The target was a toprim domain-containing protein from Lentilactobacillus hilgardii: MLGEPINIYFFESPIDSLSYLSLNQSLKDSWLVSLEGGNIQKIGVFLENALRELKPKGKVLSSINICFDRDQAGEKFLDQTIRMYEGTKITFTDKRPKPIEGKTKTDWNDILKEEKNRKKNITL

The starting binder was a nanobody, numbered here sequentially rather than by an antibody scheme: EVQLAESGGGLVEPGGSLRLSCAASGRISNILLVGWGRQAPGKQRELVATIYSLGSIDYVDSVKGRFTISRDNAKNTVYLQMNSLKPEDTAVYYCNAEQSPFYPGGDESWGQGTQVTVSS

Folding the sequences together gives this model.
Amino acid sequence: MLGEPINIYFFESPIDSLSYLSLNQSLKDSWLVSLEGGNIQKIGVFLENALRELKPKGKVLSSINICFDRDQAGEKFLDQTIRMYEGTKITFTDKRPKPIEGKTKTDWNDILKEEKNRKKNITL
Amino acid sequence: EVQLAESGGGLVEPGGSLRLSCAASGRISNILLVGWGRQAPGKQRELVATIYSLGSIDYVDSVKGRFTISRDNAKNTVYLQMNSLKPEDTAVYYCNAEQSPFYPGGDESWGQGTQVTVSS
Repeated sequence: MLGEPINIYFFESPIDSLSYLSLNQSLKDSWLVSLEGGNIQKIGVFLENALRELKPKGKVLSSINICFDRDQAGEKFLDQTIRMYEGTKITFTDKRPKPIEGKTKTDWNDILKEEKNRKKNITL
Repeated sequence: EVQLAESGGGLVEPGGSLRLSCAASGRISNILLVGWGRQAPGKQRELVATIYSLGSIDYVDSVKGRFTISRDNAKNTVYLQMNSLKPEDTAVYYCNAEQSPFYPGGDESWGQGTQVTVSS
């Protein structure tokens, strides 16, 4: 957790949240939350906790970011999340990792590894 | 924008009960949170009970076990059942709704208020 929950980021695992943070070290006022085993109920819990923290201070959310793996399970979790808040004014920003050529699924740890390999290969 | 109208306030003896109602102009199931606040003379307004769109409920400690918030989505109505009332509960009670928590579109509504007076 990086200060106040002005921005919230949801991941499937802690390693993905740490990978995202490594790639985005200037993040401020953000909560990075791991669902761990697809516990979609955590989204509601942490959104409500963020509101409990911000509302007394007269502050508002800026974004709710969905950072699930780009695979079948991650797509299912995204669909479930959207349906939980159907009809409300809650919106989610899709921050799932972009596909990597040759891989059938991608997580944020894969993106970090790919970036480290790119930097290593630049020395030529 | 949601419009909120409170009713059910009044004068009651200590230990008595009141039920407040709040009629909303929109679908309350589509509202992120709805609830009740109160403002006693010379004090800041405080939230006392909140119900979130997913059904979670918060109470301030001073009313836990005595007050019950509920909603009827079909009637677009939020209720506050107030039991075991104390003189310290004397205040204007306001219905509250928040439709969007996002900057810059934060959207909080309050009703006109209904007076609750607890006195012997």

The site on the target comprised a helix bearing E48, L51, R52 and K55, and neighbouring loops bearing L61, K89 and I90. All structures and binding outcomes were computed, with no measured affinities behind them. Each mutant was made from and compared with the reference, the best design so far.

The first mutant combined N30S and L33K in CDR1 with L54V in CDR2. N30 had touched target G87, L33 target K55, and L54 target M84 and Y85. Predicted binding was far weaker, and no reliable pose emerged. Repulsion between the new lysine and target K55 may have contributed.

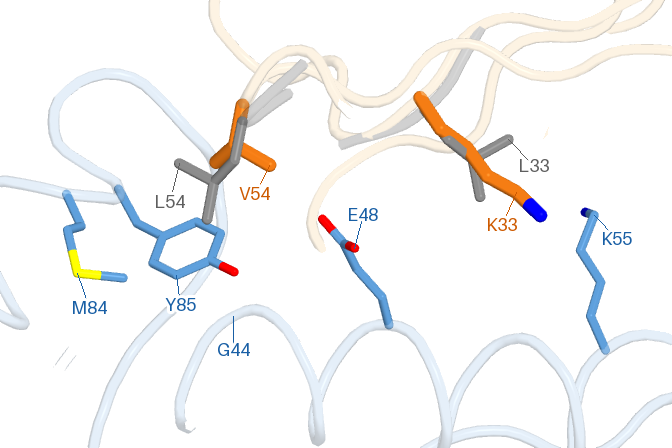
L54V and L33K overlaid on the earlier pose (old side chains gray, new orange), near target K55, M84 and Y85 (blue). Only one of the repeated predictions is pictured each time, with dashes for its possible hydrogen bonds; only those that persist from model to model count as bonds in the text.

S53F in CDR2 and Y103S in CDR3 replaced residues that grazed the target, the former at Y85 and T88, the latter at V60. The pair weakened predicted binding. F53 lay against target G44, L47, E48 and Y85, but binder N30 and L54 lost their original partners, possibly offsetting that gain.

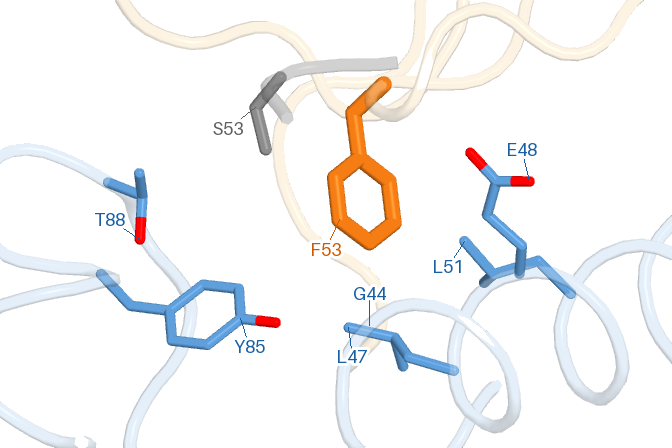
S53F with target G44, L47, E48 and Y85.

L32W enlarged a CDR1 leucine resting against target L51 and I90. Predicted binding became much weaker. The tryptophan kept both partners and reached target L47, while CDR2 contacts rearranged, suggesting that its bulk was hard to accommodate.

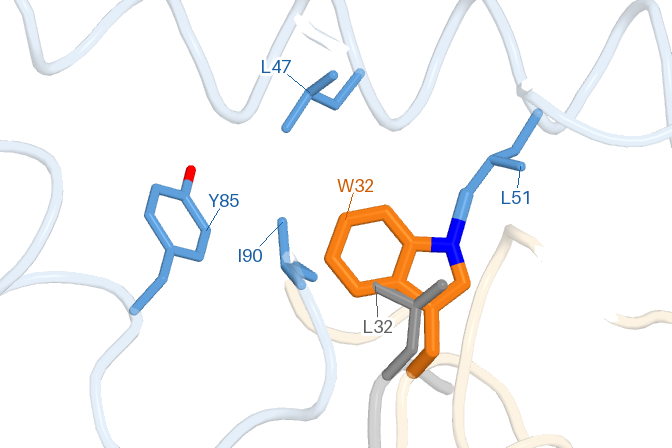
L32W with target L47, L51 and I90.

P101N altered a CDR3 proline that touched target L61 and I90 and shared a backbone hydrogen bond with L61. The mutant was predicted to bind far more weakly and could not be placed reliably. Asparagine probably supplied neither the rigidity nor the nonpolar surface of proline.

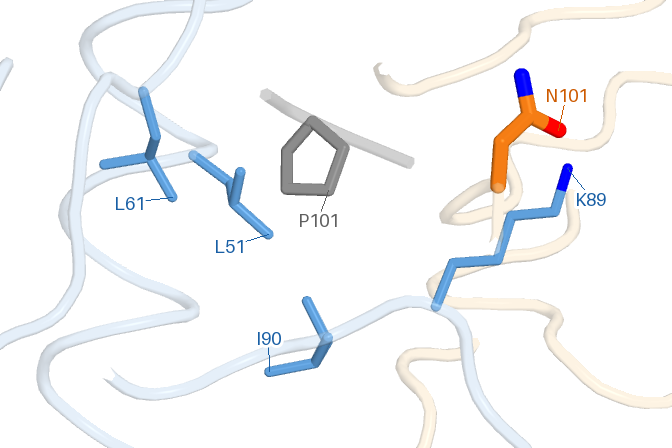
P101N overlaid on the earlier pose, near target L61 and I90.

L32V shortened the side chain facing target L51 and I90, while S100V replaced a CDR3 serine beside target K89. Much weaker predicted binding followed. V32 kept its partners, but the pose shifted, with V100 meeting target L61, S63 and I64. Binder P101 lost its packing, perhaps displaced by the neighbouring valine.

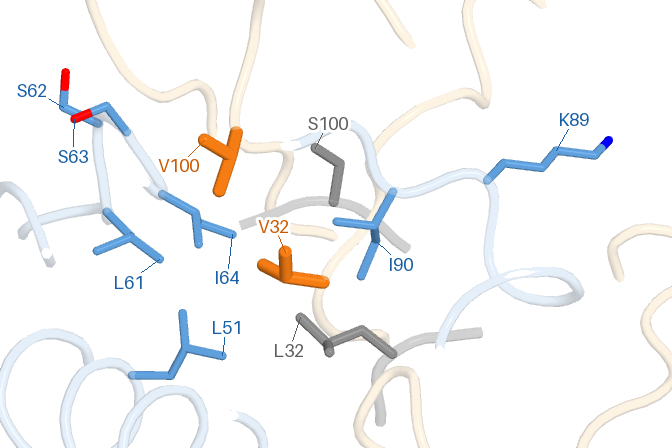
L32V and S100V with target L51, L61, I64 and I90.

S29N changed a CDR1 residue with no steady partner, and Y52R removed a CDR2 ring lying on target E48, L51 and R52. Predicted binding was far weaker, leaving the pose uncertain. Exchanging aromatic packing for a positive charge near target R52 was a plausible cause.

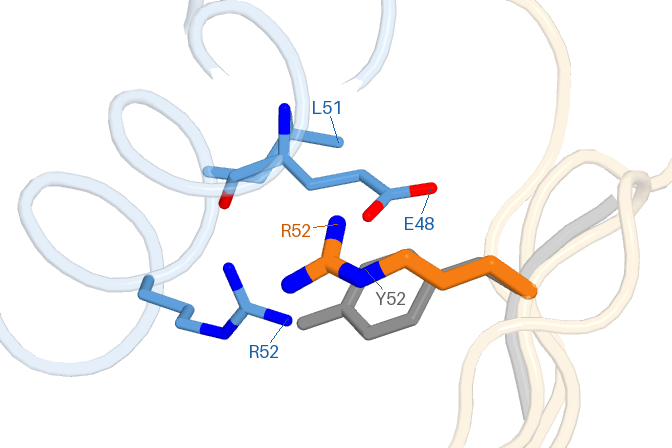
Y52R overlaid on the earlier pose, near target E48, L51 and R52.

S53F and Y103S were tried again, now with Q99D at a CDR3 glutamine touching target K89. Predicted binding was stronger, and all three mutations entered the reference. D99 formed a salt bridge with target K89, while F53 covered target G44, L47, E48 and L51. Since the other two mutations had been unfavourable without it, Q99D made the difference, probably through charge pairing.

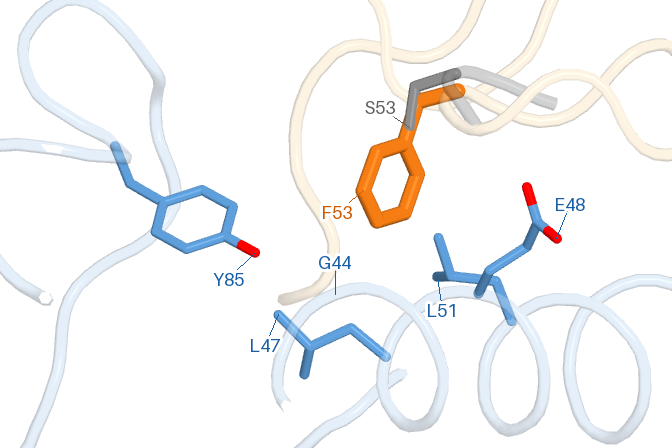
S53F near target G44, L47, E48 and L51, with the old binder overlaid on the new pose.

S56R replaced a CDR2 serine hydrogen-bonded to target E48. This weakened predicted binding. The arginine lay along target E48 and R52 and hydrogen-bonded to target N49, but its charge sat near that of R52, a possible cost in this background.

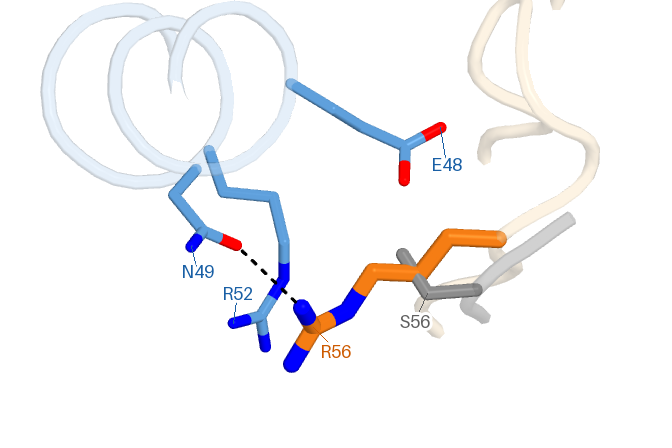
S56R with target E48, N49 and R52.

Y52F, L54F and D58S came together in CDR2. Y52 had rested on the target helix, L54 had touched target G44, V45 and E48, and D58 had formed a salt bridge with target R52. Predicted binding proved far weaker. With no dependable pose, the lost hydroxyl, added bulk and lost charge all remained possible causes.

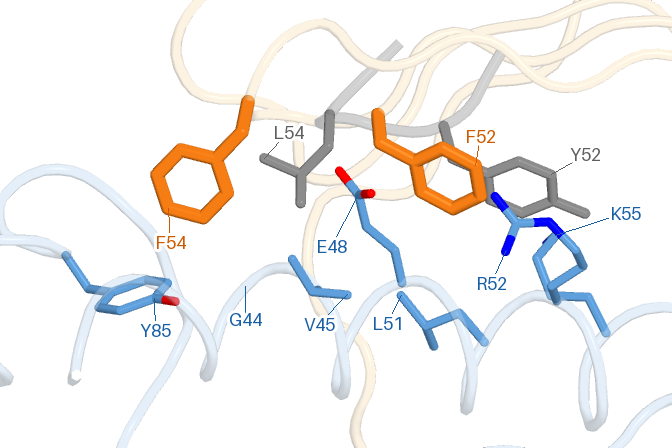
Y52F and L54F with target G44, V45, E48 and R52.

L54R alone changed the leucine facing target G44, V45 and E48. Predicted binding was essentially unchanged, and the reference stood. Arginine preserved those contacts and the backbone hydrogen bond to target E48, suggesting that its long stem could stand in for leucine.

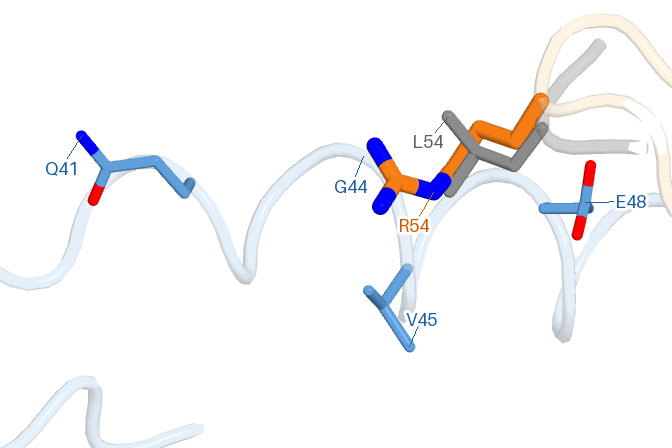
L54R with target Q41, G44, V45 and E48.

F53S took a ring off the target helix, and P101I replaced the proline against target L61 and I90. Together they made predicted binding much weaker. S53 only brushed target Y85, whereas I101 retained the proline's contacts and added target L51. Lost helix packing or a looser CDR3 could have been responsible.

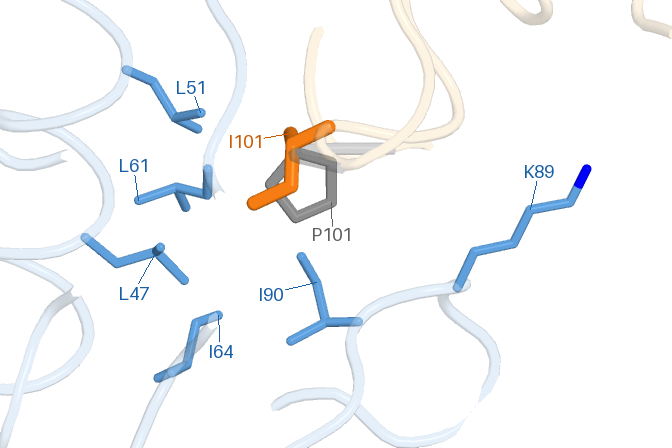
P101I with target L51, L61 and I90.

D58Q neutralised the partner of target R52, while F102L replaced a CDR3 ring spanning target L61 to I64, I90 and T91. The prediction was for weaker binding. Q58 merely skimmed target R52 and P56, and L102 target T91, so both the salt bridge and the broad packing may have mattered.

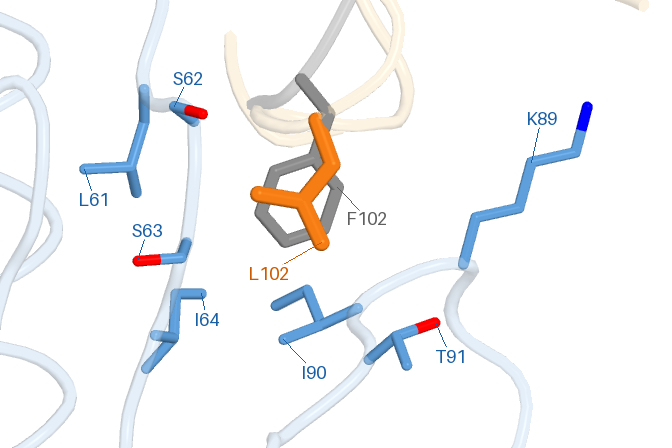
F102L with target L61, I64, I90 and T91.

S56Y exchanged the serine hydrogen-bonded to target E48 for an aromatic residue. Predicted binding grew stronger, and this mutant became the reference. The tyrosine lay against target E48 and R52, probably covering their stems without adding charge.

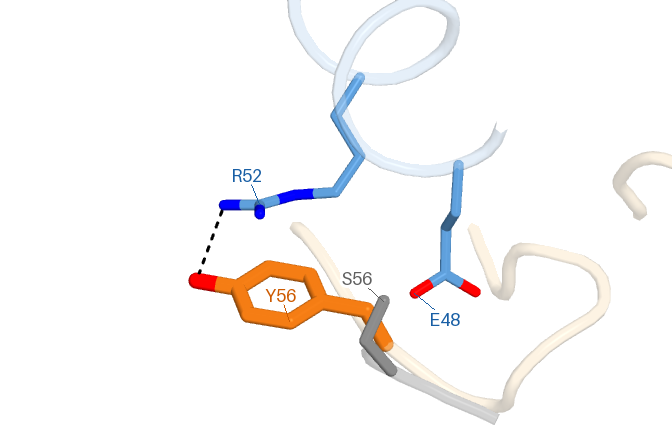
S56Y with target E48 and R52.

L54R and Y56R then replaced the leucine on target G44, V45 and E48 and the tyrosine on target E48 and R52. The result was stronger predicted binding, and both arginines were carried forward. Each kept its predecessor's partners, although R56 approached the like charge of target R52. Neither arginine had helped alone, and the contacts did not explain their joint benefit.

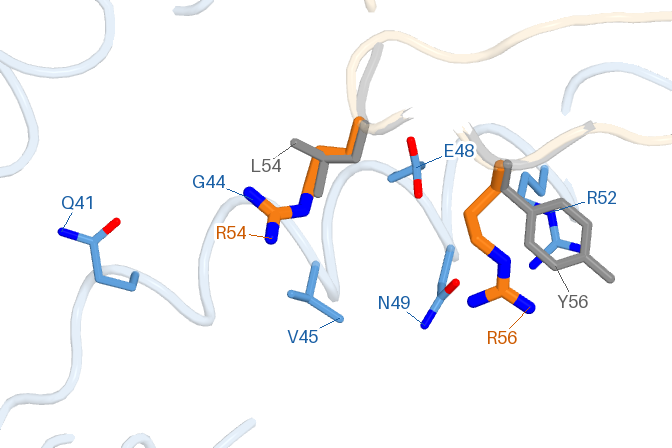
L54R and Y56R with target G44, V45, E48 and R52.

D99Q restored glutamine where aspartate had paired with target K89. Predicted binding weakened. Q99 scarcely reached the lysine, which paired with binder D107 instead. That substitute salt bridge apparently did not make up for the loss.

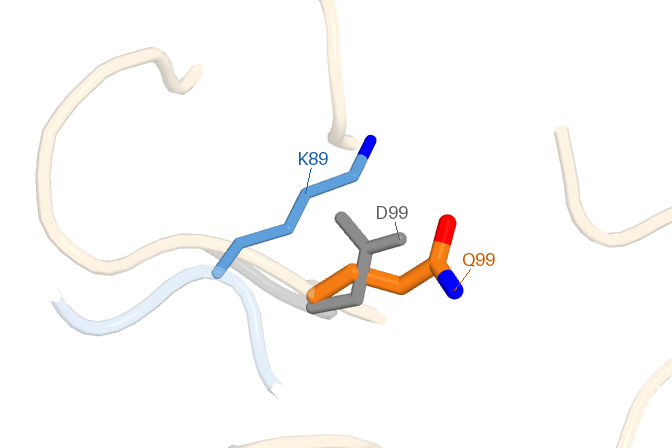
D99Q with target K89.

R54K altered the arginine on target G44, V45 and E48, and F102M the ring spanning target L61 to I64, I90 and T91. Binding was predicted to be far weaker. K54 lost target V45, and M102 retained only target L61 and S63. Methionine probably covered this patch less well than a flat ring, though its effect was not isolated.

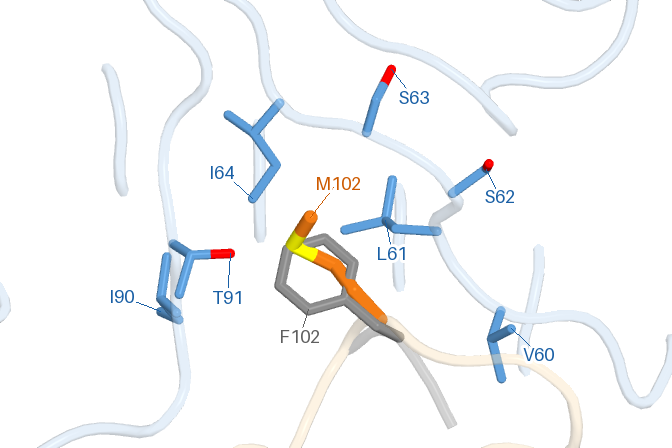
F102M with target L61, S63, I64 and I90.

L33R replaced the leucine against target K55, while Y52F removed the hydroxyl from a tyrosine touching target E48, L51, R52 and K55. Predicted binding was much weaker. R33 brought positive charge beside target K55, which lost its hydrogen bond with binder N96, and F52 kept only target E48 and R52. Repulsion and reduced packing were both plausible causes.

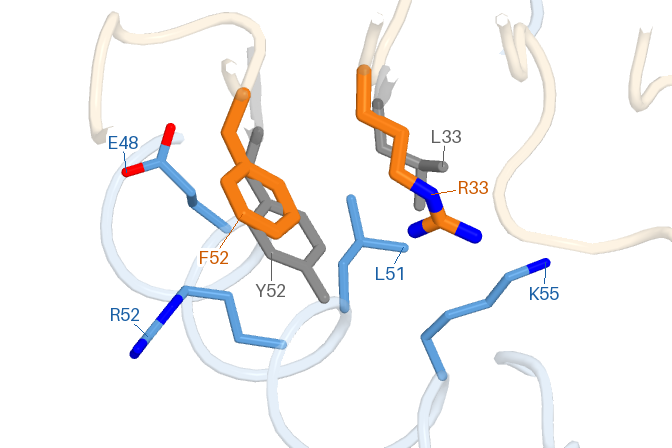
Y52F and L33R with target E48, L51, R52 and K55.

The best design carried S53F, L54R, S56R, Q99D and Y103S, with a confidently modelled interface and far stronger predicted binding than the start: EVQLAESGGGLVEPGGSLRLSCAASGRISNILLVGWGRQAPGKQRELVATIYFRGRIDYVDSVKGRFTISRDNAKNTVYLQMNSLKPEDTAVYYCNAEDSPFSPGGDESWGQGTQVTVSS

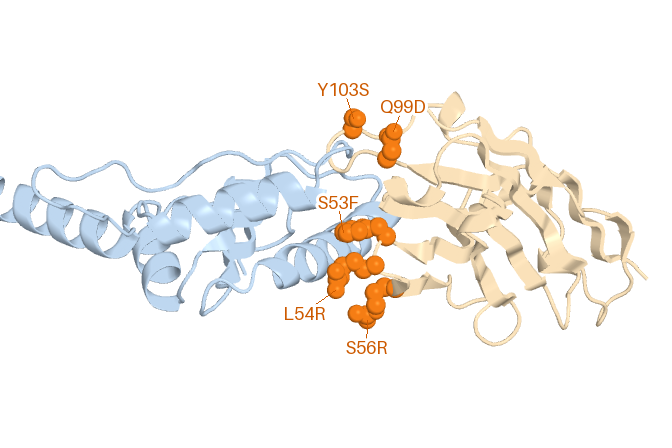
The final complex, with the target pale blue, the binder pale orange and the mutated side chains as orange spheres.

The predictions favoured a binder that covered the target helix with CDR2 and the adjacent loops with CDR3. Nonpolar packing came from binder L32, P101 and F102 around target L51, L61 and I90, and from the rings of Y52 and F53 on the helix. Acidic binder residues D58, E98 and D99 met target R52, K55 and K89 respectively, with the clearest evidence for aspartate at 99. Binder position 56 benefited from tyrosine, and more from arginine when position 54 also held arginine.

The predictions argued against tryptophan at binder position 32 and asparagine at 101. Less directly, combined mutants warned against positive charge at 33, replacement of Y52 or D58, and loss of the rings at 53 and 102. Additional contacts alone did not ensure stronger predicted binding, and a side chain's value could depend on its neighbours.